Scientist: The target is a putative 2-succinyl-6-hydroxy-2,4-cyclohexadiene-1-carboxylate synthase from Planococcaceae.

Target sequence: MKEHIEGAEYHVEILNSGQSRTIVFLHGFTGSTASWEGISAALPDYRIVLIDLLGHGKTESPAQSSRYAMELQVRDLKKLLDKLGITDYALAGYSMGGRTALAFAAAYPEEVRLLILESASPGLKTTAEQLERQRRDEKLAERILADGIFEFVEFWEKIPLFDSQKNLSDKVKERIRHERIAQKPLGLANSLIGMGTGAQASYWEGLNRLDMPVLLVAGTLDLKFMEIAKRMSESLPKATFCAIEAGHAIHVEKPAEFATIVREYLSSNYQGGKS

Starting minibinder: MKGKEFLHRFLIAGDKFVEVRAFDNDDGTYTVTVTRYLRDPDDKILYRKTSSQTFDTESMDFDEALELLERGLR

Backbone model:
Amino acid sequence: MKEHIEGAEYHVEILNSGQSRTIVFLHGFTGSTASWEGISAALPDYRIVLIDLLGHGKTESPAQSSRYAMELQVRDLKKLLDKLGITDYALAGYSMGGRTALAFAAAYPEEVRLLILESASPGLKTTAEQLERQRRDEKLAERILADGIFEFVEFWEKIPLFDSQKNLSDKVKERIRHERIAQKPLGLANSLIGMGTGAQASYWEGLNRLDMPVLLVAGTLDLKFMEIAKRMSESLPKATFCAIEAGHAIHVEKPAEFATIVREYLSSNYQGGKS
Amino acid sequence: MKGKEFLHRFLIAGDKFVEVRAFDNDDGTYTVTVTRYLRDPDDKILYRKTSSQTFDTESMDFDEALELLERGLR
């Protein structure tokens, strides 16, 4: 379905609409609602809300990168969920979607019954780190616009972050590639500039004020995000940290294991999310 | 009664599906609970085995305690 929010058309998919308990999923960079296909099928007891973030999938790609600021993305999501009549939900996000889910939970903690963060970061602690990441993301955005989607995806799928995906079946690799080539270069570029890891605020200092249950999921082969998840778990009041033997995109590489821990966590924590 | 939980972790790797909970008892000891999940090829949980033990914080560090309890569940 489509919903107009702040002058942009958002694409949303709702599954299992008769269920009373809700989980919202936010995809990563170059992803879409399609990213969650195998995971959503494993959650028949939940109403599932899949959202294409600004500049991704079937959601609009506004021309101005400033429209993609993390604060605006978070505000859009709140308005979108309100318009759909969806309140009090579990919120799950992968990578960029995890940074977005965390920022959302910080802004609207009353809405979020529990938080599931796959390979996610609270942002960067220092201005120097933020500026360096912004420079890299600006160069990447320029590359996307100059090279177009096919050449960008060929580059992107080979970066070290995804090395563990080399062992995936051809069918899975083609599904990932198909999803990525369906993206719009302008939307991807503006997303990096407006809400990239260096462009957003840091949430490191605020973690101890997030009182909802939080599940952190990281891949054991993804050493950077293993360390990030470990550090987050030390600051969050109600953290559970699940390590899965996988790379960065755990829901892609180990979908059964990811679905199992999500189901187990939801079963154990959904009723206790608001104490 | 258990103390304040300060750690809750899972590890899922190959055949291993392990849950660890740790509690600070506020008396110079901590309690570690390790649960091993046994599952079929479809990743359905068949049953759980749990072991729990209390350690003196001065006699053993937390990582050593985890290793001992995990070995005991093998």
């Amino acid at each position: 379905m489509k919903e107009h929010i702040e002058g942009a058309e958002y694409h949303v998919e709702i599954l299992n609409s008769g269920q009373s308990r809700t989980i919202v999923f936010l995809h990563g960079f170059t992803g879409s609602t399609a990213s969650w296909e195998g995971i959503s099928a494993a959650l028949p007891d939940y109403r599932i809300v899949l959202i294409d973030l600004l500049g991704h999938g079937k959601t609009e790609s506004p021309a101005q990168s400033s429209r993609y600021a993390m604060e605006l993305q978070v505000r859009d999501l709140k308005k979108l969920l309100d318009k759909l009549g969806i309140t009090d939900y579990a919120l799950a996000g992968y990578s960029m979607g995890g940074r977005t889910a965390l920022a959302f939970a910080a802004a609207y903690p009353e809405e979020v019954r529990l938080l599931i963060l796959e390979s996610a970061s609270p942002g960067l602690k220092t201005t120097a780190e933020q500026l360096e990441r912004q420079r890299r993301d600006e160069k990447l955005a320029e590359r996307i616009l100059a090279d177009g989607i096919f050449e960008f995806v060929e580059f992107w799928e080979k970066i070290p972050l995804f090395d563990s995906q080399k062992n995936l079946s051809d069918k899975v690799k083609e599904r990932i590639r198909h999803e990525r080539i369906a993206q719009k270069p302008l939307g991807l570029a503006n997303s990096l500039i407006g809400m990239g890891t260096g462009a957003q605020a840091s949430y490191w200092e605020g973690l101890n004020r997030l009182d909802m249950p939080v599940l952190l999921v990281a891949g054991t082969l993804d050493l950077k995000f293993m360390e990030i998840a470990k550090r987050m778990s030390e600051s969050l009041p109600k953290a559970t940290f699940c390590a899965i033997e996988a790379g960065h995109a755990i829901h892609v590489e180990k979908p059964a294991e990811f679905a199992t821990i999500v189901r187990e966590y939801l079963s154990s924590n959904y009723q206790g999310g608001k104490s | 009664m258990k103390g304040k939980e300060f750690l809750h972790r899972f590890l899922i790797a190959g055949d291993k599906f392990v849950e660890v909970r740790a509690f600070d008892n506020d008396d110079g000891t901590y309690t570690v609970t390790v649960t091993r999940y046994l599952r079929d090829p479809d990743d359905k949980i068949l049953y759980r085995k749990t072991s729990s033990q209390t350690f003196d914080t001065e006699s053993m560090d937390f990582d050593e305690a985890l290793e001992l309890l995990e070995r005991g569940l093998r």

Colleague: All the structures and binding outcomes here come from computation, not measurement.

Scientist: With the starting binder as the template, what do Leu11Ile, Ile12Leu and Asp43Glu do?

Colleague: The binder's Leu11 touches the target's Ala243. Ile12 pairs backbones with that target strand and contacts Cys242, Ile244 and Glu257, while Asp43 hydrogen-bonds to target Thr260. The mutant is predicted to bind far worse. No reliable complex emerges, so shape may matter even where chemistry is conserved.

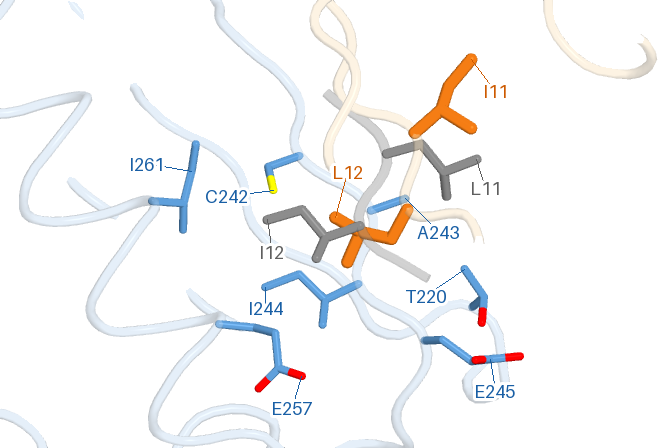
Ile12Leu and Leu11Ile overlaid on the template's pose near target Cys242, Ala243 and Ile244, with old side chains gray, new ones orange and target residues blue. Here and below, any dashes link polar atoms that lie close in one sampled model; the discussion ignores those that don't recur across predictions.

Scientist: What about Phe10Trp, Ala13His and Asp43Gln?

Colleague: Phe10 lies against the target's Thr240, Cys242 and Ile261, Ala13 against its Glu245, and Asp43 against its Ala256 and Thr260. The predicted effect is strongly negative, with no dependable pose. Three larger side chains may crowd the interface.

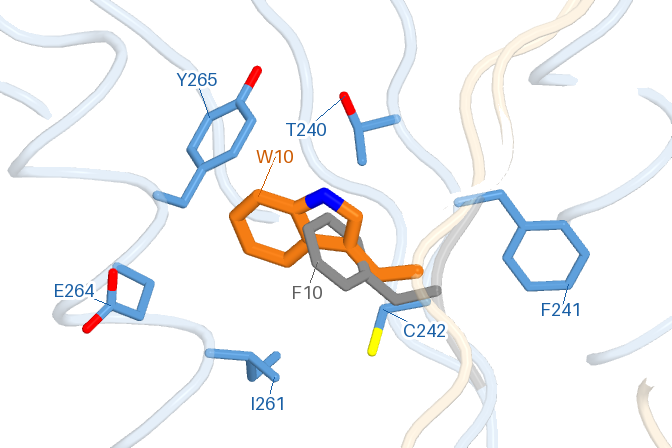
Phe10Trp near target Thr240, Cys242 and Ile261.

Scientist: And Phe10Leu, Phe17Gln and Ile45His?

Colleague: Besides Phe10, this changes Phe17, which rests on target Thr260, and Ile45, a loop residue grazing it. This is a much poorer predicted binder. Its placement is uncertain, but lost hydrophobic contact could contribute.

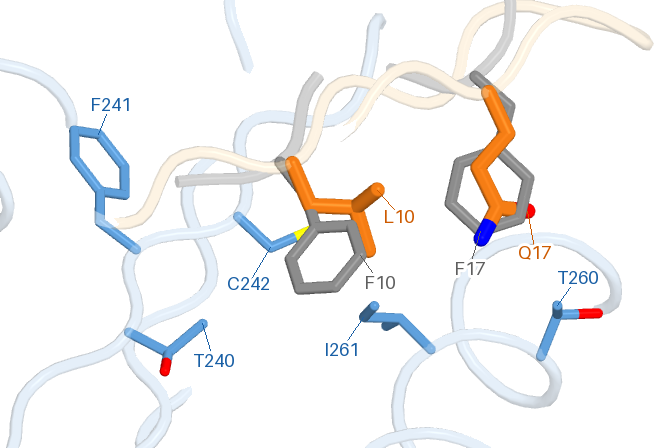
Phe10Leu and Phe17Gln on the template's pose, near target Cys242, Thr260 and Ile261.

Scientist: How does His8Trp with Ile12Val fare?

Colleague: His8 hydrogen-bonds to target Thr240, and Ile12 covers Cys242 and Ile244 farther along that strand. The pair is expected to reduce affinity sharply, and no clear pose remains. Tryptophan cannot accept hydrogen bonds like histidine, and valine fills less space; either might matter.

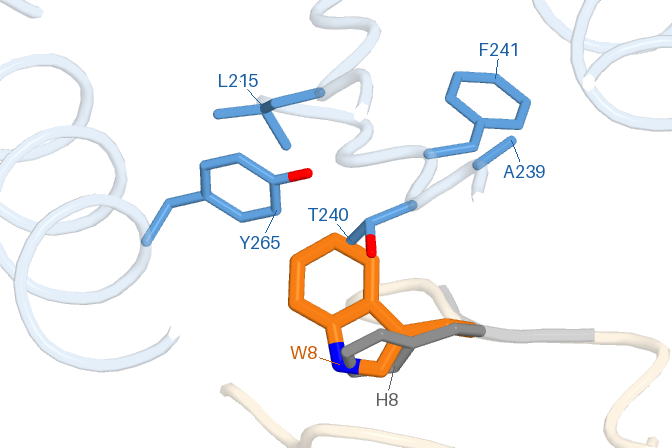
His8Trp on the template's pose, near target Thr240 and Phe241.

Scientist: What of Phe10Val and Ile45Trp?

Colleague: Phe10 bridges target Cys242 and Ile261, whereas Ile45 only brushes Thr260 and Glu264. The mutant is predicted to impair binding severely. Without a trustworthy structure, I can only suspect that valine leaves a gap or tryptophan crowds the loop.

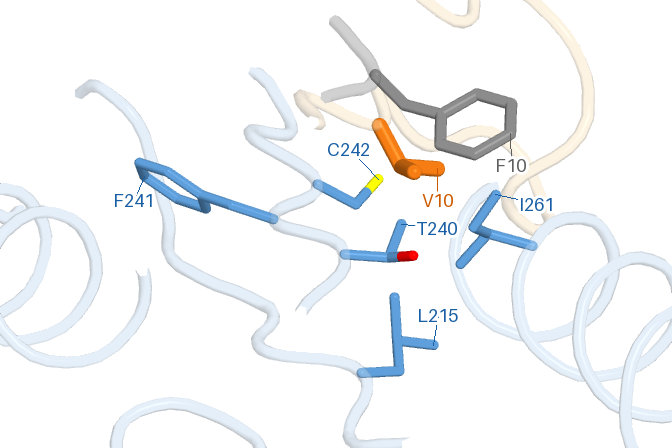
Phe10Val on the template's pose, near target Cys242 and Ile261.

Scientist: Take Phe10Leu, Ile12Phe and Arg48Pro.

Colleague: Phe10 and Ile12 both contact target Cys242, and Arg48 forms a salt bridge with target Glu264. The predicted effect is very negative, with no settled pose. Moving the aromatic ring may spoil the fit, and proline tends to disrupt strands like the one holding Arg48.

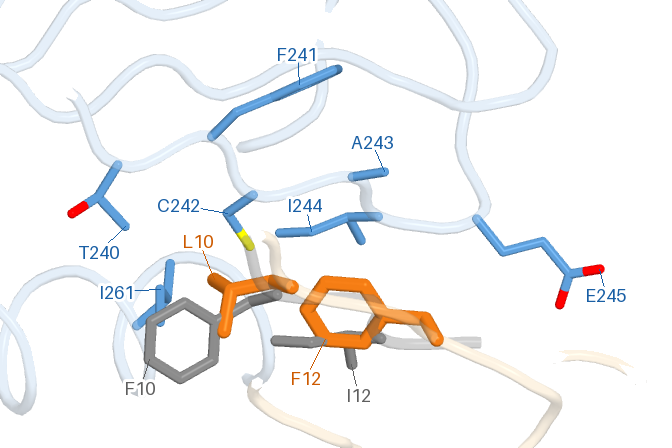
Phe10Leu and Ile12Phe on the template's pose, near target Cys242, Ile244 and Ile261.

Scientist: What happens with Gly14Met and Arg48Phe?

Colleague: Gly14, in a loop, skims target Glu245, and Arg48 pairs with target Glu264. This mutant is predicted to bind much worse and cannot be placed reliably. Losing either glycine's flexibility or the salt bridge might be responsible.

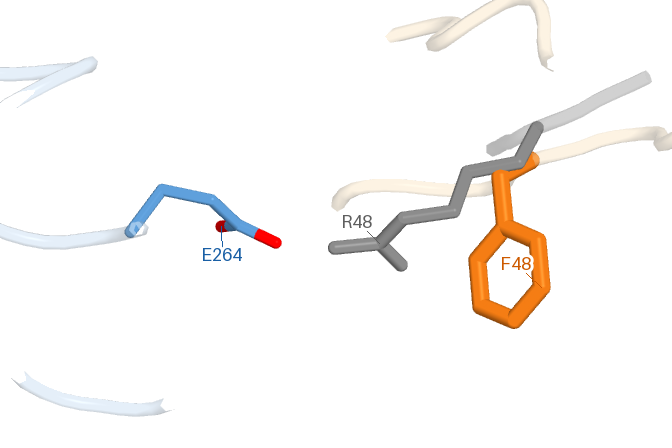
Arg48Phe on the template's pose, beside target Glu264.

Scientist: How about Arg9Ala, Asp43Ser and Ile45Thr?

Colleague: Arg9 leans on target Phe241, Asp43 hydrogen-bonds to Thr260, and Ile45 lightly touches it. Predicted binding is about unchanged, so the template stays. Ala9 still meets Phe241, while Ser43 and Thr45 make no lasting contact. The binder's Phe62 and Leu66 now reach target Lys230, perhaps compensating, and Asp43 appears dispensable.

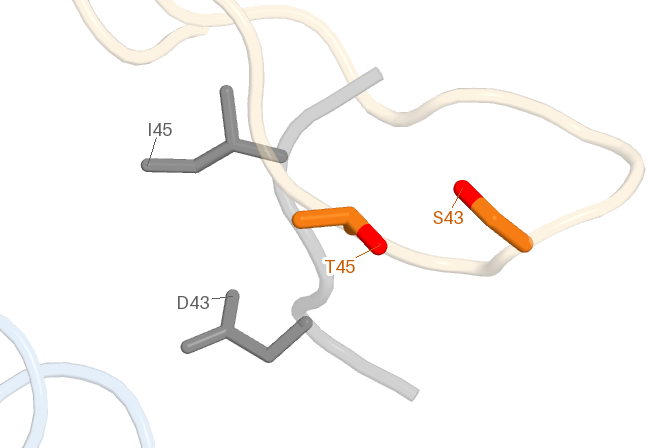
Asp43Ser and Ile45Thr with the old binder laid onto the new pose, where no target residue is near enough to draw.

Scientist: And Phe10Gln with Arg48Asp?

Colleague: Phe10 covers target Cys242 and Ile261, and Arg48 complements target Glu264. These mutations are expected to reduce affinity greatly. No credible pose results, plausibly because a polar group faces a hydrophobic patch and an acid faces another acid.

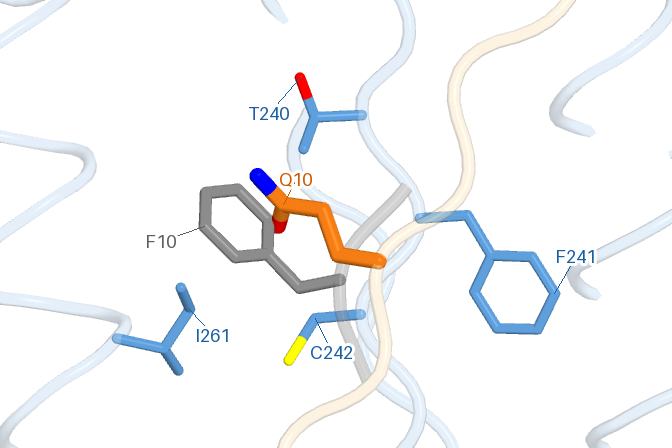
Phe10Gln on the template's pose, near target Cys242 and Ile261.

Scientist: What do Arg9Tyr and Lys44Pro do?

Colleague: Arg9 contacts target Phe241, while Lys44 has no consistent partner. The mutant is a better predicted binder and becomes the template. Tyr9 keeps Phe241 and hydrogen-bonds to target Ser233. Pro44 takes over from Asp43, touching target Ala256 and bonding to Thr260 through its backbone. The binder's Arg39 gains a salt bridge with Glu257, and Ile45 reaches Arg263. Proline may stiffen the loop usefully, though neither mutation is isolated.

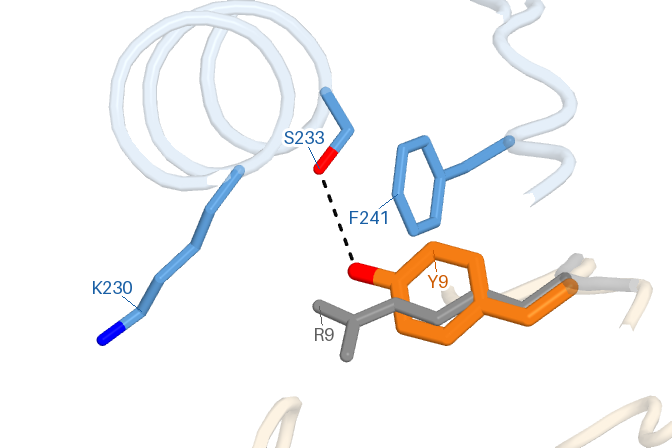
Arg9Tyr near target Lys230, Ser233 and Phe241.

Scientist: What about Phe6His and Ile45Leu?

Colleague: Phe6 makes no stable contact, and Ile45 rests against target Arg263. The pair is predicted to improve binding, so both are carried forward. His6 is also unengaged, and His8 loses its hold on target Thr240. Leu45, however, adds target Ala42 and Ala256 and a backbone hydrogen bond to Thr260. Leucine's shape probably suits that nonpolar surface, though His6 could contribute indirectly.

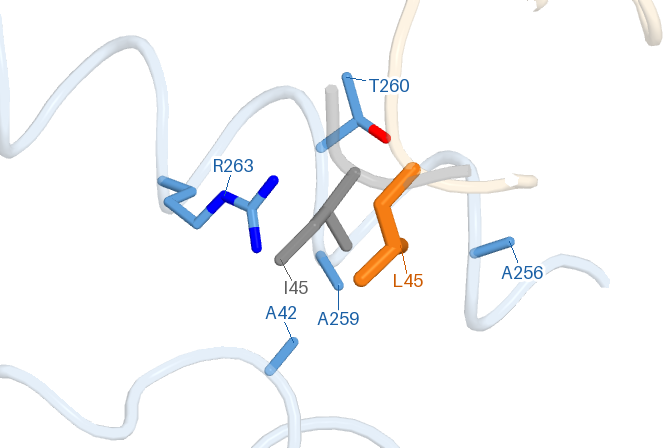
Ile45Leu among target Ala42, Ala256, Thr260 and Arg263.

Scientist: And Tyr9Arg with Leu45Lys?

Colleague: Tyr9 engages target Ser233 and Phe241, and Leu45 sits against Ala42, Ala256 and Arg263. The predicted effect is strongly negative. The binder slides along the target strand: His8 pairs with Ala243 instead of Phe241, Arg9 meets Ala243, and Lys45 touches Ala41. Since the starting pose accommodated Arg9, I suspect lysine's charge suits the leucine site poorly.

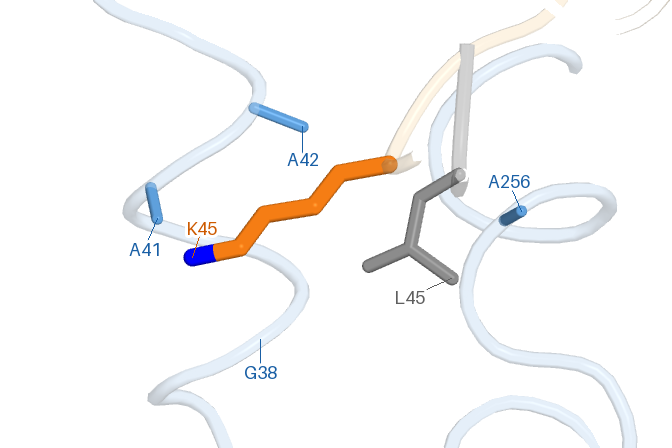
Leu45Lys near target Ala41, Ala42 and Ala256, with the old binder laid onto the new pose.

Scientist: How do Tyr9Met, Phe17Ile and Leu38Gln fare?

Colleague: Tyr9 contacts target Phe241 and Ser233, Phe17 touches Thr260, and Leu38 has no regular target contact. Together they are expected to enhance affinity, and this becomes the template. Met9 keeps Phe241 without the Ser233 bond, Ile17 only grazes Thr260, Gln38 stays clear, and His8 again touches target Thr240. These contacts don't readily explain the gain.

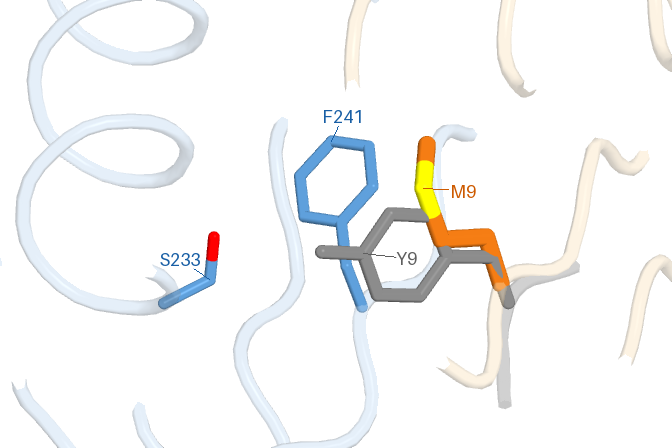
Tyr9Met near target Ser233 and Phe241.

Scientist: What about Leu11Ala and Leu45Thr?

Colleague: Leu11 covers target Ala243, and Leu45 covers Ala42 and Ala256. The mutant is predicted to bind worse. Ala11 scarcely reaches Ala243, and Thr45 only brushes target Arg263. Gly14 gains a backbone hydrogen bond to target Glu257, but Arg39's salt bridge and Ile12's pairing with target Glu245 disappear. The shorter side chains likely leave the interface underfilled.

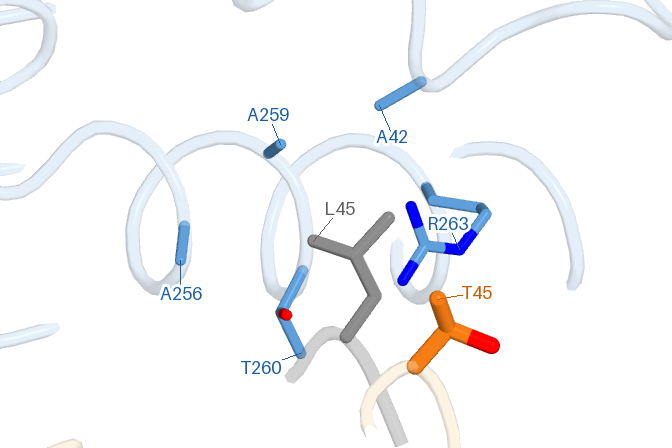
Leu45Thr near target Ala42, Ala256 and Arg263.

Scientist: And Met9Val with Arg39Asn?

Colleague: Met9 lies on target Phe241, and Arg39 forms the salt bridge with Glu257. This is a far poorer predicted binder. Val9 retains Phe241, but Asn39 loses touch with the target and Leu45 loses its bond to Thr260. Since even alanine was tolerated at position 9 earlier, the missing salt bridge seems the likelier cause.

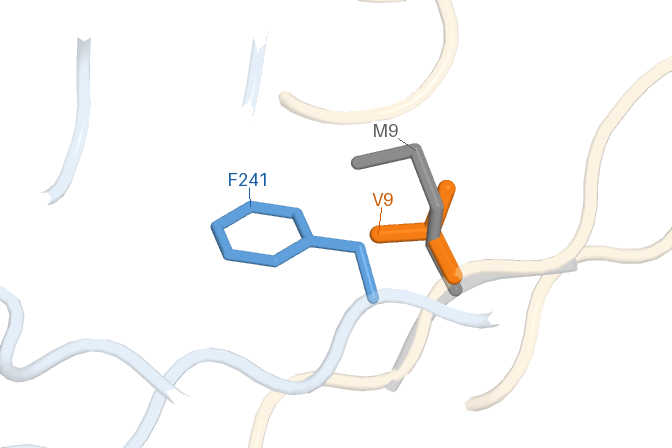
Met9Val beside target Phe241.

Scientist: What do His8Thr, Met9Tyr and Tyr47Glu do?

Colleague: His8 touches target Thr240, Met9 touches Phe241, and Tyr47 rests on Thr260. They are predicted to impair binding greatly. Thr8 keeps the old contacts and Tyr9 restores the Ser233 bond, but Glu47 lands near target Glu264. Arg39 loses its salt bridge, and Leu45 leaves Ala42 and Ala256. Repulsion between the glutamates may unsettle that side.

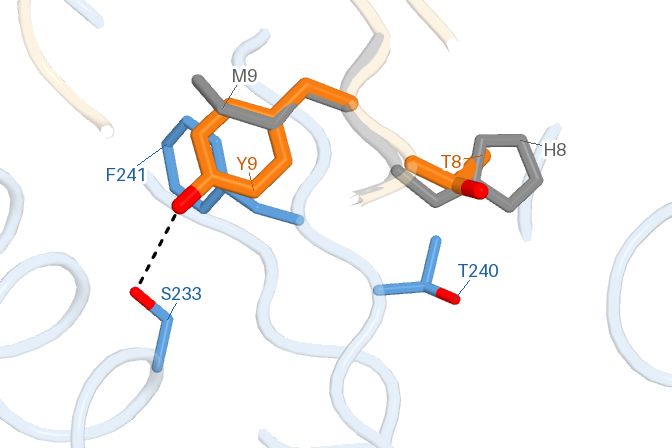
His8Thr and Met9Tyr near target Ser233, Thr240 and Phe241.

Scientist: Which design comes out best overall?

Colleague: The template carrying Phe6His, Arg9Met, Phe17Ile, Leu38Gln, Lys44Pro and Ile45Leu. It is predicted to bind far better than the start, with a confidently modelled interface.

Final minibinder: MKGKEHLHMFLIAGDKIVEVRAFDNDDGTYTVTVTRYQRDPDDPLLYRKTSSQTFDTESMDFDEALELLERGLR

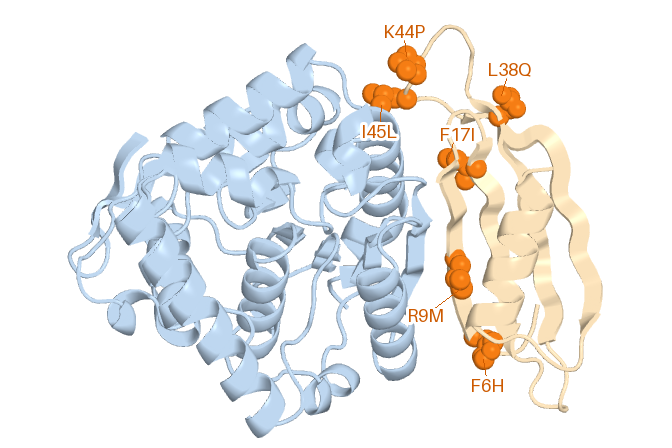
The final complex, with the target pale blue, the binder pale orange and side chains that differ from the start as orange spheres.

Scientist: So what does this target want from a binder?

Colleague: The predictions favor a strand whose residues 8, 10 and 12 pair backbones with the target's Phe241, Ala243 and Glu245. Keep hydrophobic Phe10 and Ile12 over target Cys242, and Leu11 on Ala243. Every mutant changing position 10 or 12 was predicted to bind far worse, though each carried other mutations. Position 9 is more tolerant, with methionine against target Phe241 in the best design.

Beside that strand, they favor a Pro44 loop with Leu45 on target Ala42 and Ala256, a positive Arg39 facing Glu257, and aromatic Tyr47 on Thr260. From the binder's helix, Phe62 contacts target Lys230 and Phe241, Leu66 meets Met226, and Asp63 forms a salt bridge with Lys230, although these were never varied. The predictions argue against shrinking the hydrophobic contacts at 10, 11 and 12, putting lysine or threonine in place of Leu45, removing Arg39's charge, or placing acids near target Glu264.